A tryptophan on a helix, joined by a second tryptophan from a strand and flanked by charged loops, marked the site where this antibody Fv met its target, a DUF6593 domain-containing protein from Tulasnellaceae.

Target sequence: MSGFDPNTDLVLRWEFDPDEMRKLNIYMTHPGSQEPLKLYYFSTFERQSTYYRWNLITGRYENAGNIEWNTLRNIRLNMGLRSLSIDSMAWKNKNNSRSRRFKALNNVEYKWRPVDADPTNLECVTVSGKKFVALYTSADQTLRVNPRGHPILDDIVVLCLVHLWRRANNFDFQLPEGAEGSSAA

Starting Fv: VH: EVQLVESGGGVVQPGRSLRLSCAASGFTFSDHGMHWVRQAPGKGLEWVAVIWINGSNKYYADSVKGRFTISRDNSKSTLYLQMNNLRAEDTAVYYCARNARYTTGGVPRDSHYLDYWGQGTLVTVSS VL: QSVLTQPPSVSAAPGQKVTISCSGSSSDFEDKLVSWYQQLPGTAPKLLIYDNNKRPSGIPDRFSGSKSGTSATLGITGLQTGDEADYYCGTGDYFTRLYVFGGGTKLTVL

The predicted pose of the binder on its target:
Amino acid sequence: MSGFDPNTDLVLRWEFDPDEMRKLNIYMTHPGSQEPLKLYYFSTFERQSTYYRWNLITGRYENAGNIEWNTLRNIRLNMGLRSLSIDSMAWKNKNNSRSRRFKALNNVEYKWRPVDADPTNLECVTVSGKKFVALYTSADQTLRVNPRGHPILDDIVVLCLVHLWRRANNFDFQLPEGAEGSSAA
Amino acid sequence: EVQLVESGGGVVQPGRSLRLSCAASGFTFSDHGMHWVRQAPGKGLEWVAVIWINGSNKYYADSVKGRFTISRDNSKSTLYLQMNNLRAEDTAVYYCARNARYTTGGVPRDSHYLDYWGQGTLVTVSS
Amino acid sequence: QSVLTQPPSVSAAPGQKVTISCSGSSSDFEDKLVSWYQQLPGTAPKLLIYDNNKRPSGIPDRFSGSKSGTSATLGITGLQTGDEADYYCGTGDYFTRLYVFGGGTKLTVL
């Protein structure tokens, strides 16, 4: 796949704007390189984000898509020529499931869920067989992506941001009592 | 304890300028967005402006846009409101108010409430 | 244009219950978090309810909040003469970062 090692996890460090988390840079780290590569960046104004991806072949940034933040519950993702709508009503689950499914570019179904041992972290797994695809670690703002996830990297990155943003607004993936976001003295 | 103390109010003529200050204590000032809210005599609360922790992220009510400037000095834990070209309609008690915790980093959280308020400072604009 | 509409006044006798409504005009009001502020005569406002229905430390449980659809409600039970005040709802916008207050409701305890 386009310049990624097919046998190693991809490690992406996320750098959020201090006031707007939908405005961020995502850096790829390389073994044997001193300079991290800015693989993605997002620009955001009110209800619109545009994201850009570094093309490893052309050596240029491409407008890779956009996010339409219509409401907290209704978000439209345009990734290349493909559109995906997120509607929290469609995610309702009678069994109180904490997993959120999506169908990626390769037509395979995956899901995001909080990590049971530390629900500040989010993981992406296959629906069938629950094989590891990606892990977002909140403590160091790092997304680790297994080679299984490399062909759908845009889906992984964009959906991870959407889930983190909605969590920050108390809409989904609620954190245990005592987490961040309360008034302090 | 959290305290917010406004100062700089007074009587001024229309067209003149005034600078309000709000001294903050009892919390990490740089971790919070800060607001100005005003209340004309006998009227309700009117939101005026906010400044976020990145001090260039500033937003204003339409009624004051272009005339008022919000700013902050984190080293002095002080919020400011520069009010230029004052009008009679700007006569009000001006409160500073703290936005509830605004977290950056791995678990960002937006807050939509003003958890602590100062006592207010009166600005009177009259000829 | 988020406009929050409150009744101008409500009244009730000591010991009784009263509710104060706050209606949002925008289609996204259902998703917004509403706060309530109490302003006693001659004093600064004080936070009473946040996140629709949560009380800060030190606010007695006879103050309650709820939100459904396009309307938020502040409830006060066991009314006391000291509850006579102006009450404001408020909300922020997730996208524009602006804040807005309702017009306020004067509570009279008769």

All structures here were predicted, and every binding verdict came from scoring their interfaces, not from measurement. The prefixes H: and L: mark the Fv's heavy and light chains, and target residues have none. Numbering is sequential along each chain and follows no antibody scheme.

In the starting model, L:F95 of CDR-L3 lay against both tryptophans, W165 and W69, as well as E46, R47 and T71. CDR-L1 offered acids to two arginines, pairing L:D28 with R47 and both L:E30 and L:D31 with R73. CDR-H2 held the loop at P18 and D19, while L:R97 formed a salt bridge with E20.

The first candidate, H:I53->Y, came out far behind the start in the prediction. The isoleucine had rested on P18 while its backbone hydrogen-bonded to D19. With tyrosine the Fv could not be placed reliably, perhaps because the ring was too bulky for so close an approach to the loop.

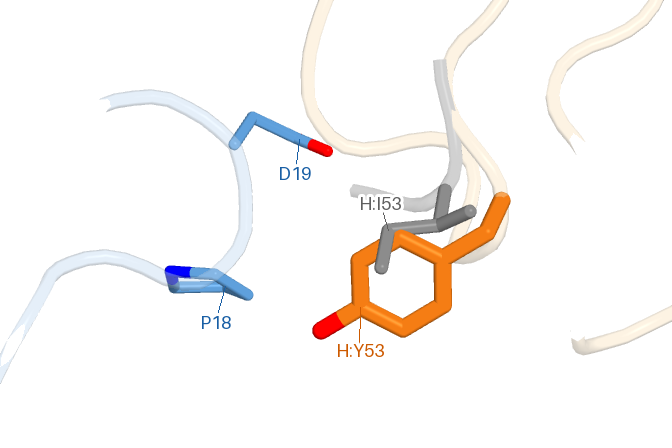
H:I53->Y laid onto the earlier pose beside P18 and D19, with the old side chain gray, the new one orange and target residues blue. Only one of the repeated predictions is pictured each time, with dashes for its possible hydrogen bonds; the text counts only contacts that most of the models share.

H:R101->L + H:S111->D + L:F95->E was strongly disfavored by the calculation, and no dependable pose emerged. H:R101 had only grazed the target's C-terminal tail, and H:S111 had no regular partner. Putting a carboxylate against two tryptophans and E46 seemed the likeliest fault, though that mutation was not tested alone.

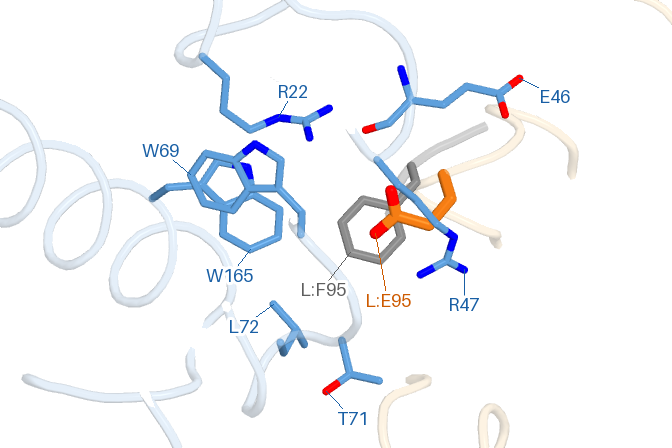
L:F95->E laid onto the earlier pose among E46, R47, W69 and W165.

With L:E30->D, predicted binding was essentially unchanged, and the start remained the running best. The shorter acid still formed the salt bridge with R73, suggesting that this pairing had some slack.

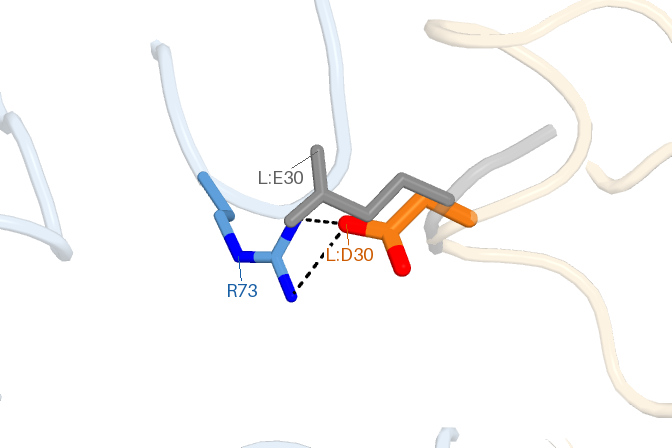
L:E30->D beside R73.

L:Y94->D had a large negative predicted effect. This CDR-L3 tyrosine had leaned on L72 and N169, and the mutant found no convincing binding mode. A small, charged side chain probably could not replace the ring's broad packing surface.

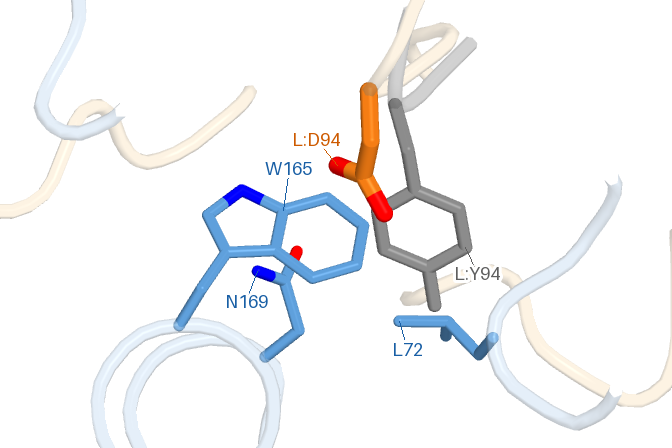
L:Y94->D with L72, W165 and N169.

L:D31->Y was predicted to destabilize the complex. The aspartate had packed against L72 and R73 and paired with the arginine's charge. Tyrosine left the pose uncertain, plausibly because added bulk was no substitute for that salt bridge.

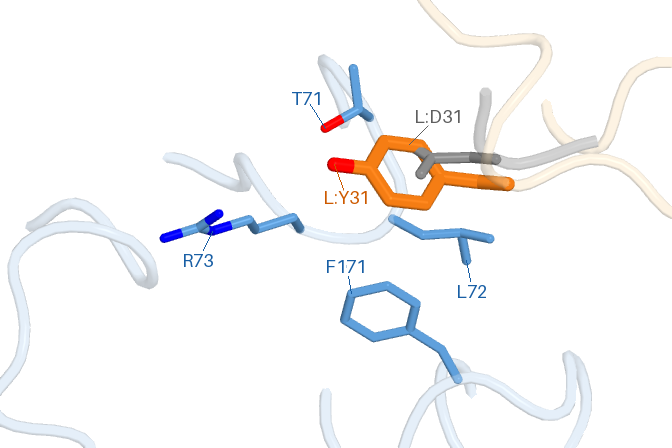
L:D31->Y with T71, L72, R73 and F171.

For H:N54->D + H:Y102->W + H:R109->E, predicted binding was sharply reduced. The backbone of H:N54 had bonded to D19, whereas in CDR-H3, H:Y102 had no settled contact and H:R109 merely brushed A168 and E180. New acids near D19 and E180 may have been repelled, but without a trustworthy pose the blame could not be assigned.

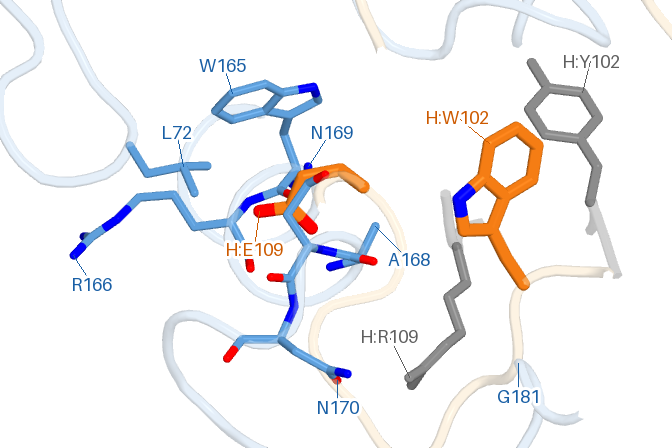
H:Y102->W + H:R109->E laid onto the earlier pose near W165, A168, N169 and N170.

H:T104->L came out about level with the running best in the prediction and was not kept. Where threonine had made no lasting contact, leucine reached R167, A168 and L175. The extra packing brought no evident benefit.

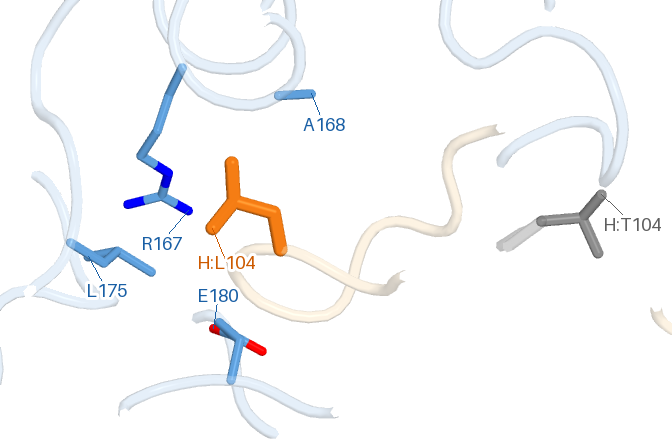
H:T104->L near R167, A168, L175 and E180, with the old binder laid onto the new pose.

H:D110->R was favored by the calculation and became the running best. This CDR-H3 aspartate had lacked a steady partner, and the arginine only skimmed E20. However, the pose shifted, adding a hydrogen bond from H:N54 to D17 and packing between L:T96 and E46. Reversing the charge near the acidic D19 and E20 probably let the Fv settle more comfortably.

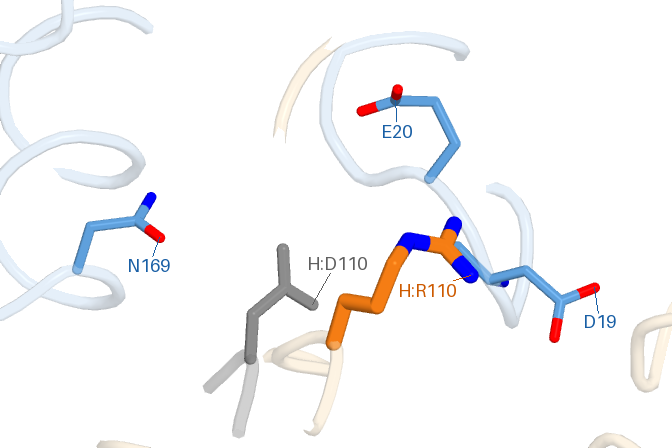
H:D110->R with D19, E20 and N169.

On that background, H:G105->R had a positive predicted effect and was carried forward. Glycine had made only glancing contact with L175, while arginine lay against P119. A long side chain may have given the tip of CDR-H3 a hold on a loop that glycine could not reach.

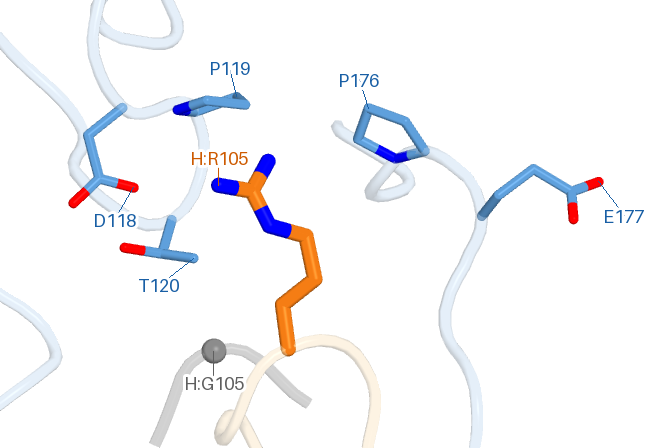
H:G105->R near D118, P119 and T120, with the old binder laid onto the new pose.

H:R101->N + H:P108->I + L:L33->Q came out ahead in the prediction, and all three were kept. H:N101 gave up a faint contact with the tail. H:I108 packed against F16 and M21, where proline had only grazed A168, and L:Q33 hydrogen-bonded to N170 and the N169 backbone, where leucine had been idle. As the pose moved, H:Y102 met P18 and D19, and the H:G106 backbone bonded to Q141. The contacts of H:N54 with D17, H:R105 with P119 and H:R109 with N170 disappeared. Either the hydrophobic packing or the new hydrogen bonds could have driven the gain.

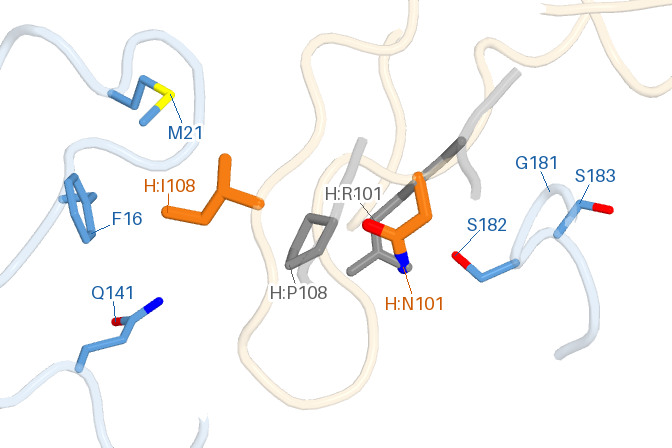
H:P108->I + H:R101->N with F16, M21, Q141, S182 and S183.

H:I108->E fell far behind the running best in the prediction. Glutamate lost the packing on F16 and scarcely reached M21 and A168. H:Y102 also left P18 and the bond to Q141 broke, although H:R109 gained E180. This single mutation suggested that F16 and M21 needed a nonpolar partner.

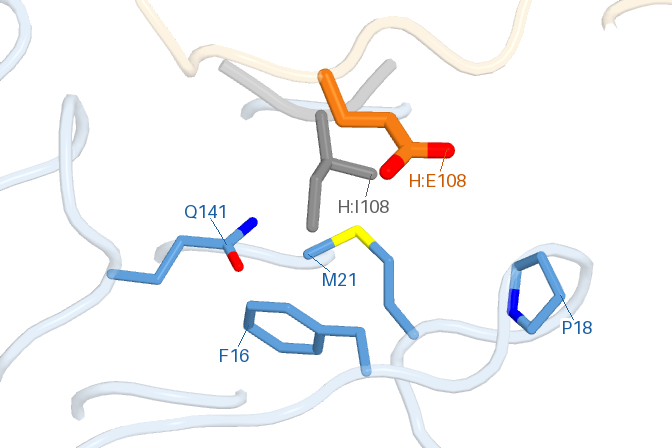
H:I108->E with F16, P18, M21 and Q141.

H:G55->S + H:L114->P + L:Q33->H was predicted to stabilize the complex and took over as the running best. Neither heavy-chain position held a steady target contact before or after. Histidine kept the bond to the N169 backbone and traded the N170 bond for packing on N169. H:Y102 moved from P18 and D19 to S182, and H:G106 released Q141. The ring may have fitted better, or proline may have reshaped CDR-H3, but the contacts did not settle which.

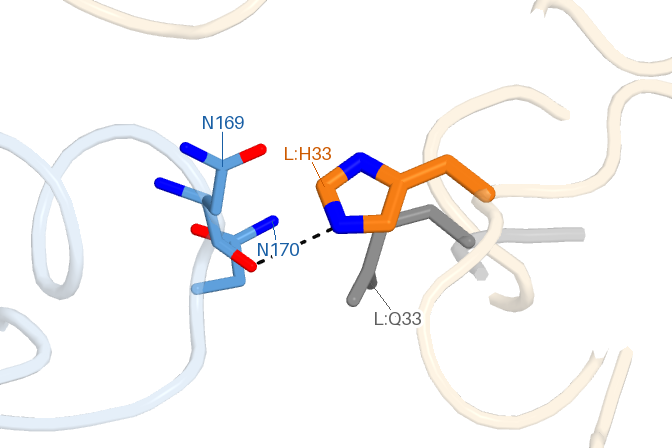
L:Q33->H beside N169 and N170.

The calculation strongly disfavored H:N101->Y + L:D31->I + L:Y50->F. H:Y101 and the framework residue L:F50 hardly met the tail, much like their predecessors. L:I31 packed against T71, L72 and F171 but forfeited the R73 salt bridge and a hydrogen bond to the L72 backbone. N169 gained L:Y94 while losing its contacts with H:R110 and its packing with L:H33. As with the earlier tyrosine at L:31, removal of the acid was the chief suspect.

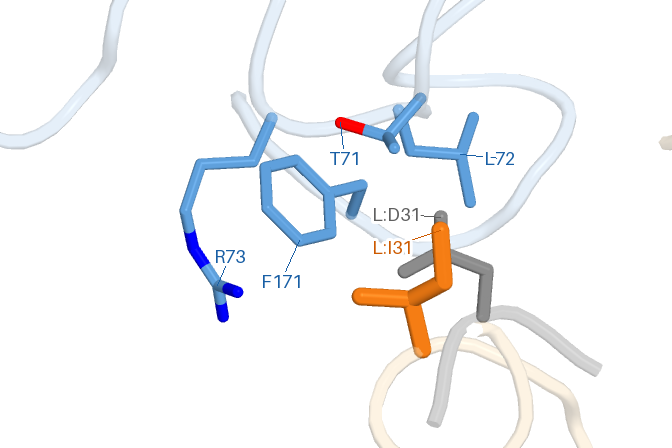
L:D31->I with T71, L72, R73 and F171.

The predicted effect of H:I53->V + H:T104->Y + H:G106->Y was strongly negative. Valine kept the backbone bond to D19 but lost P18. The tyrosines turned marginal contacts into packing, H:Y104 on T120, L175 and A179, and H:Y106 on S138 and A139. Other gains included a salt bridge from H:R105 to D118. Yet H:R110 left N169 for the P18 backbone, and L:D31 lost its bond to L72, so the new contacts may have displaced more valuable ones.

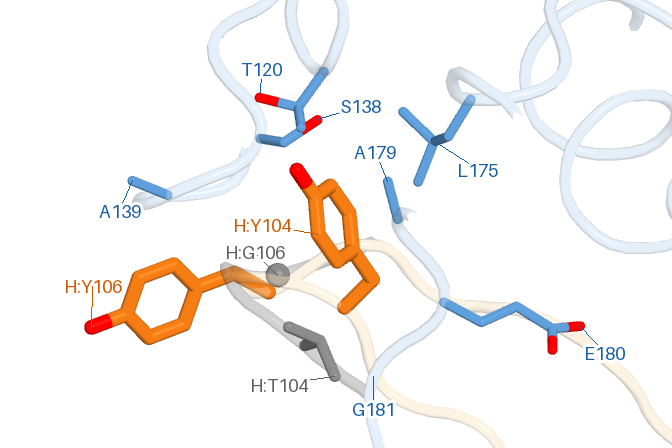
H:T104->Y + H:G106->Y with T120, S138, A139, L175 and A179.

H:Y102->F + L:E30->N + L:F95->N greatly reduced predicted binding and left no credible pose. H:Y102 had rested on G181 and S182, L:E30 had paired with R73, and L:F95 had sat against W69 and W165. Both the lost charge and a polar residue facing the tryptophans were plausible causes.

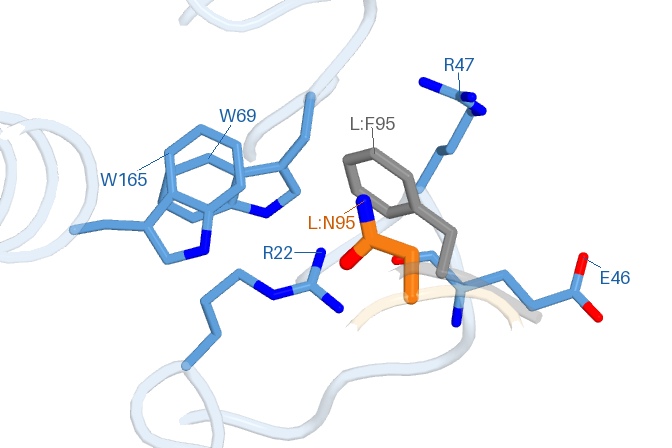
L:F95->N laid onto the earlier pose among R22, E46, R47, W69 and W165.

H:Y116->I was roughly neutral in the calculation and was not adopted. Tyrosine had packed against A184 and bonded to the A185 backbone, while isoleucine held neither. Those contacts with the very end of the target apparently counted for little.

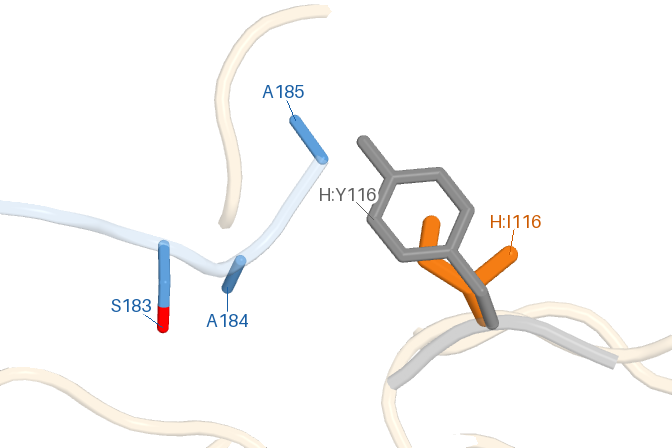
H:Y116->I near S183, A184 and A185.

The best design overall carried H:G55->S + H:R101->N + H:G105->R + H:P108->I + H:D110->R + H:L114->P + L:L33->H. It came out far ahead of the start in the prediction, with a confidently modelled interface.

Final Fv: VH: EVQLVESGGGVVQPGRSLRLSCAASGFTFSDHGMHWVRQAPGKGLEWVAVIWINSSNKYYADSVKGRFTISRDNSKSTLYLQMNNLRAEDTAVYYCARNANYTTRGVIRRSHYPDYWGQGTLVTVSS VL: QSVLTQPPSVSAAPGQKVTISCSGSSSDFEDKHVSWYQQLPGTAPKLLIYDNNKRPSGIPDRFSGSKSGTSATLGITGLQTGDEADYYCGTGDYFTRLYVFGGGTKLTVL

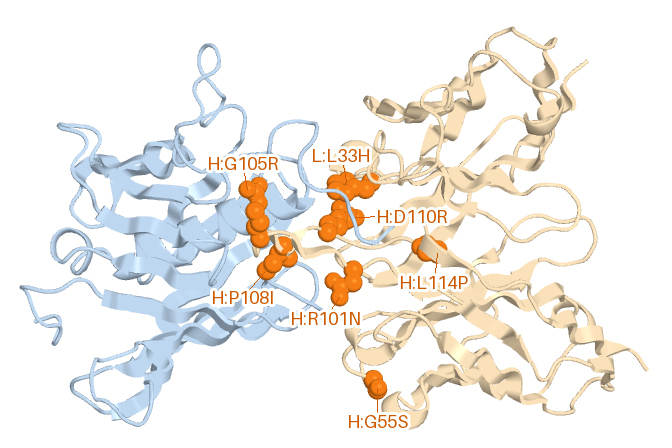
The whole final complex, with the target pale blue, the binder pale orange and side chains that differ from the start as orange spheres.

On the light chain, the predictions favored aromatic rings at L:94 and L:95 around W165, although L:95 was only ever changed in company. They favored acids facing R73, with aspartate at L:31 and either acid at L:30, and a hydrogen-bonding residue toward N169 at L:33 accompanied two gains. The salt bridges of L:D28 and L:R97 persisted untested.

On the heavy chain, they favored isoleucine at H:53 against P18, a hydrophobic side chain at H:108 against F16 and M21, and arginine at H:105 and H:110. They argued against acids at the packing positions, a bulky ring at H:53 and loss of the charge at L:31. Extra packing from H:104 and H:106 earned no predicted reward.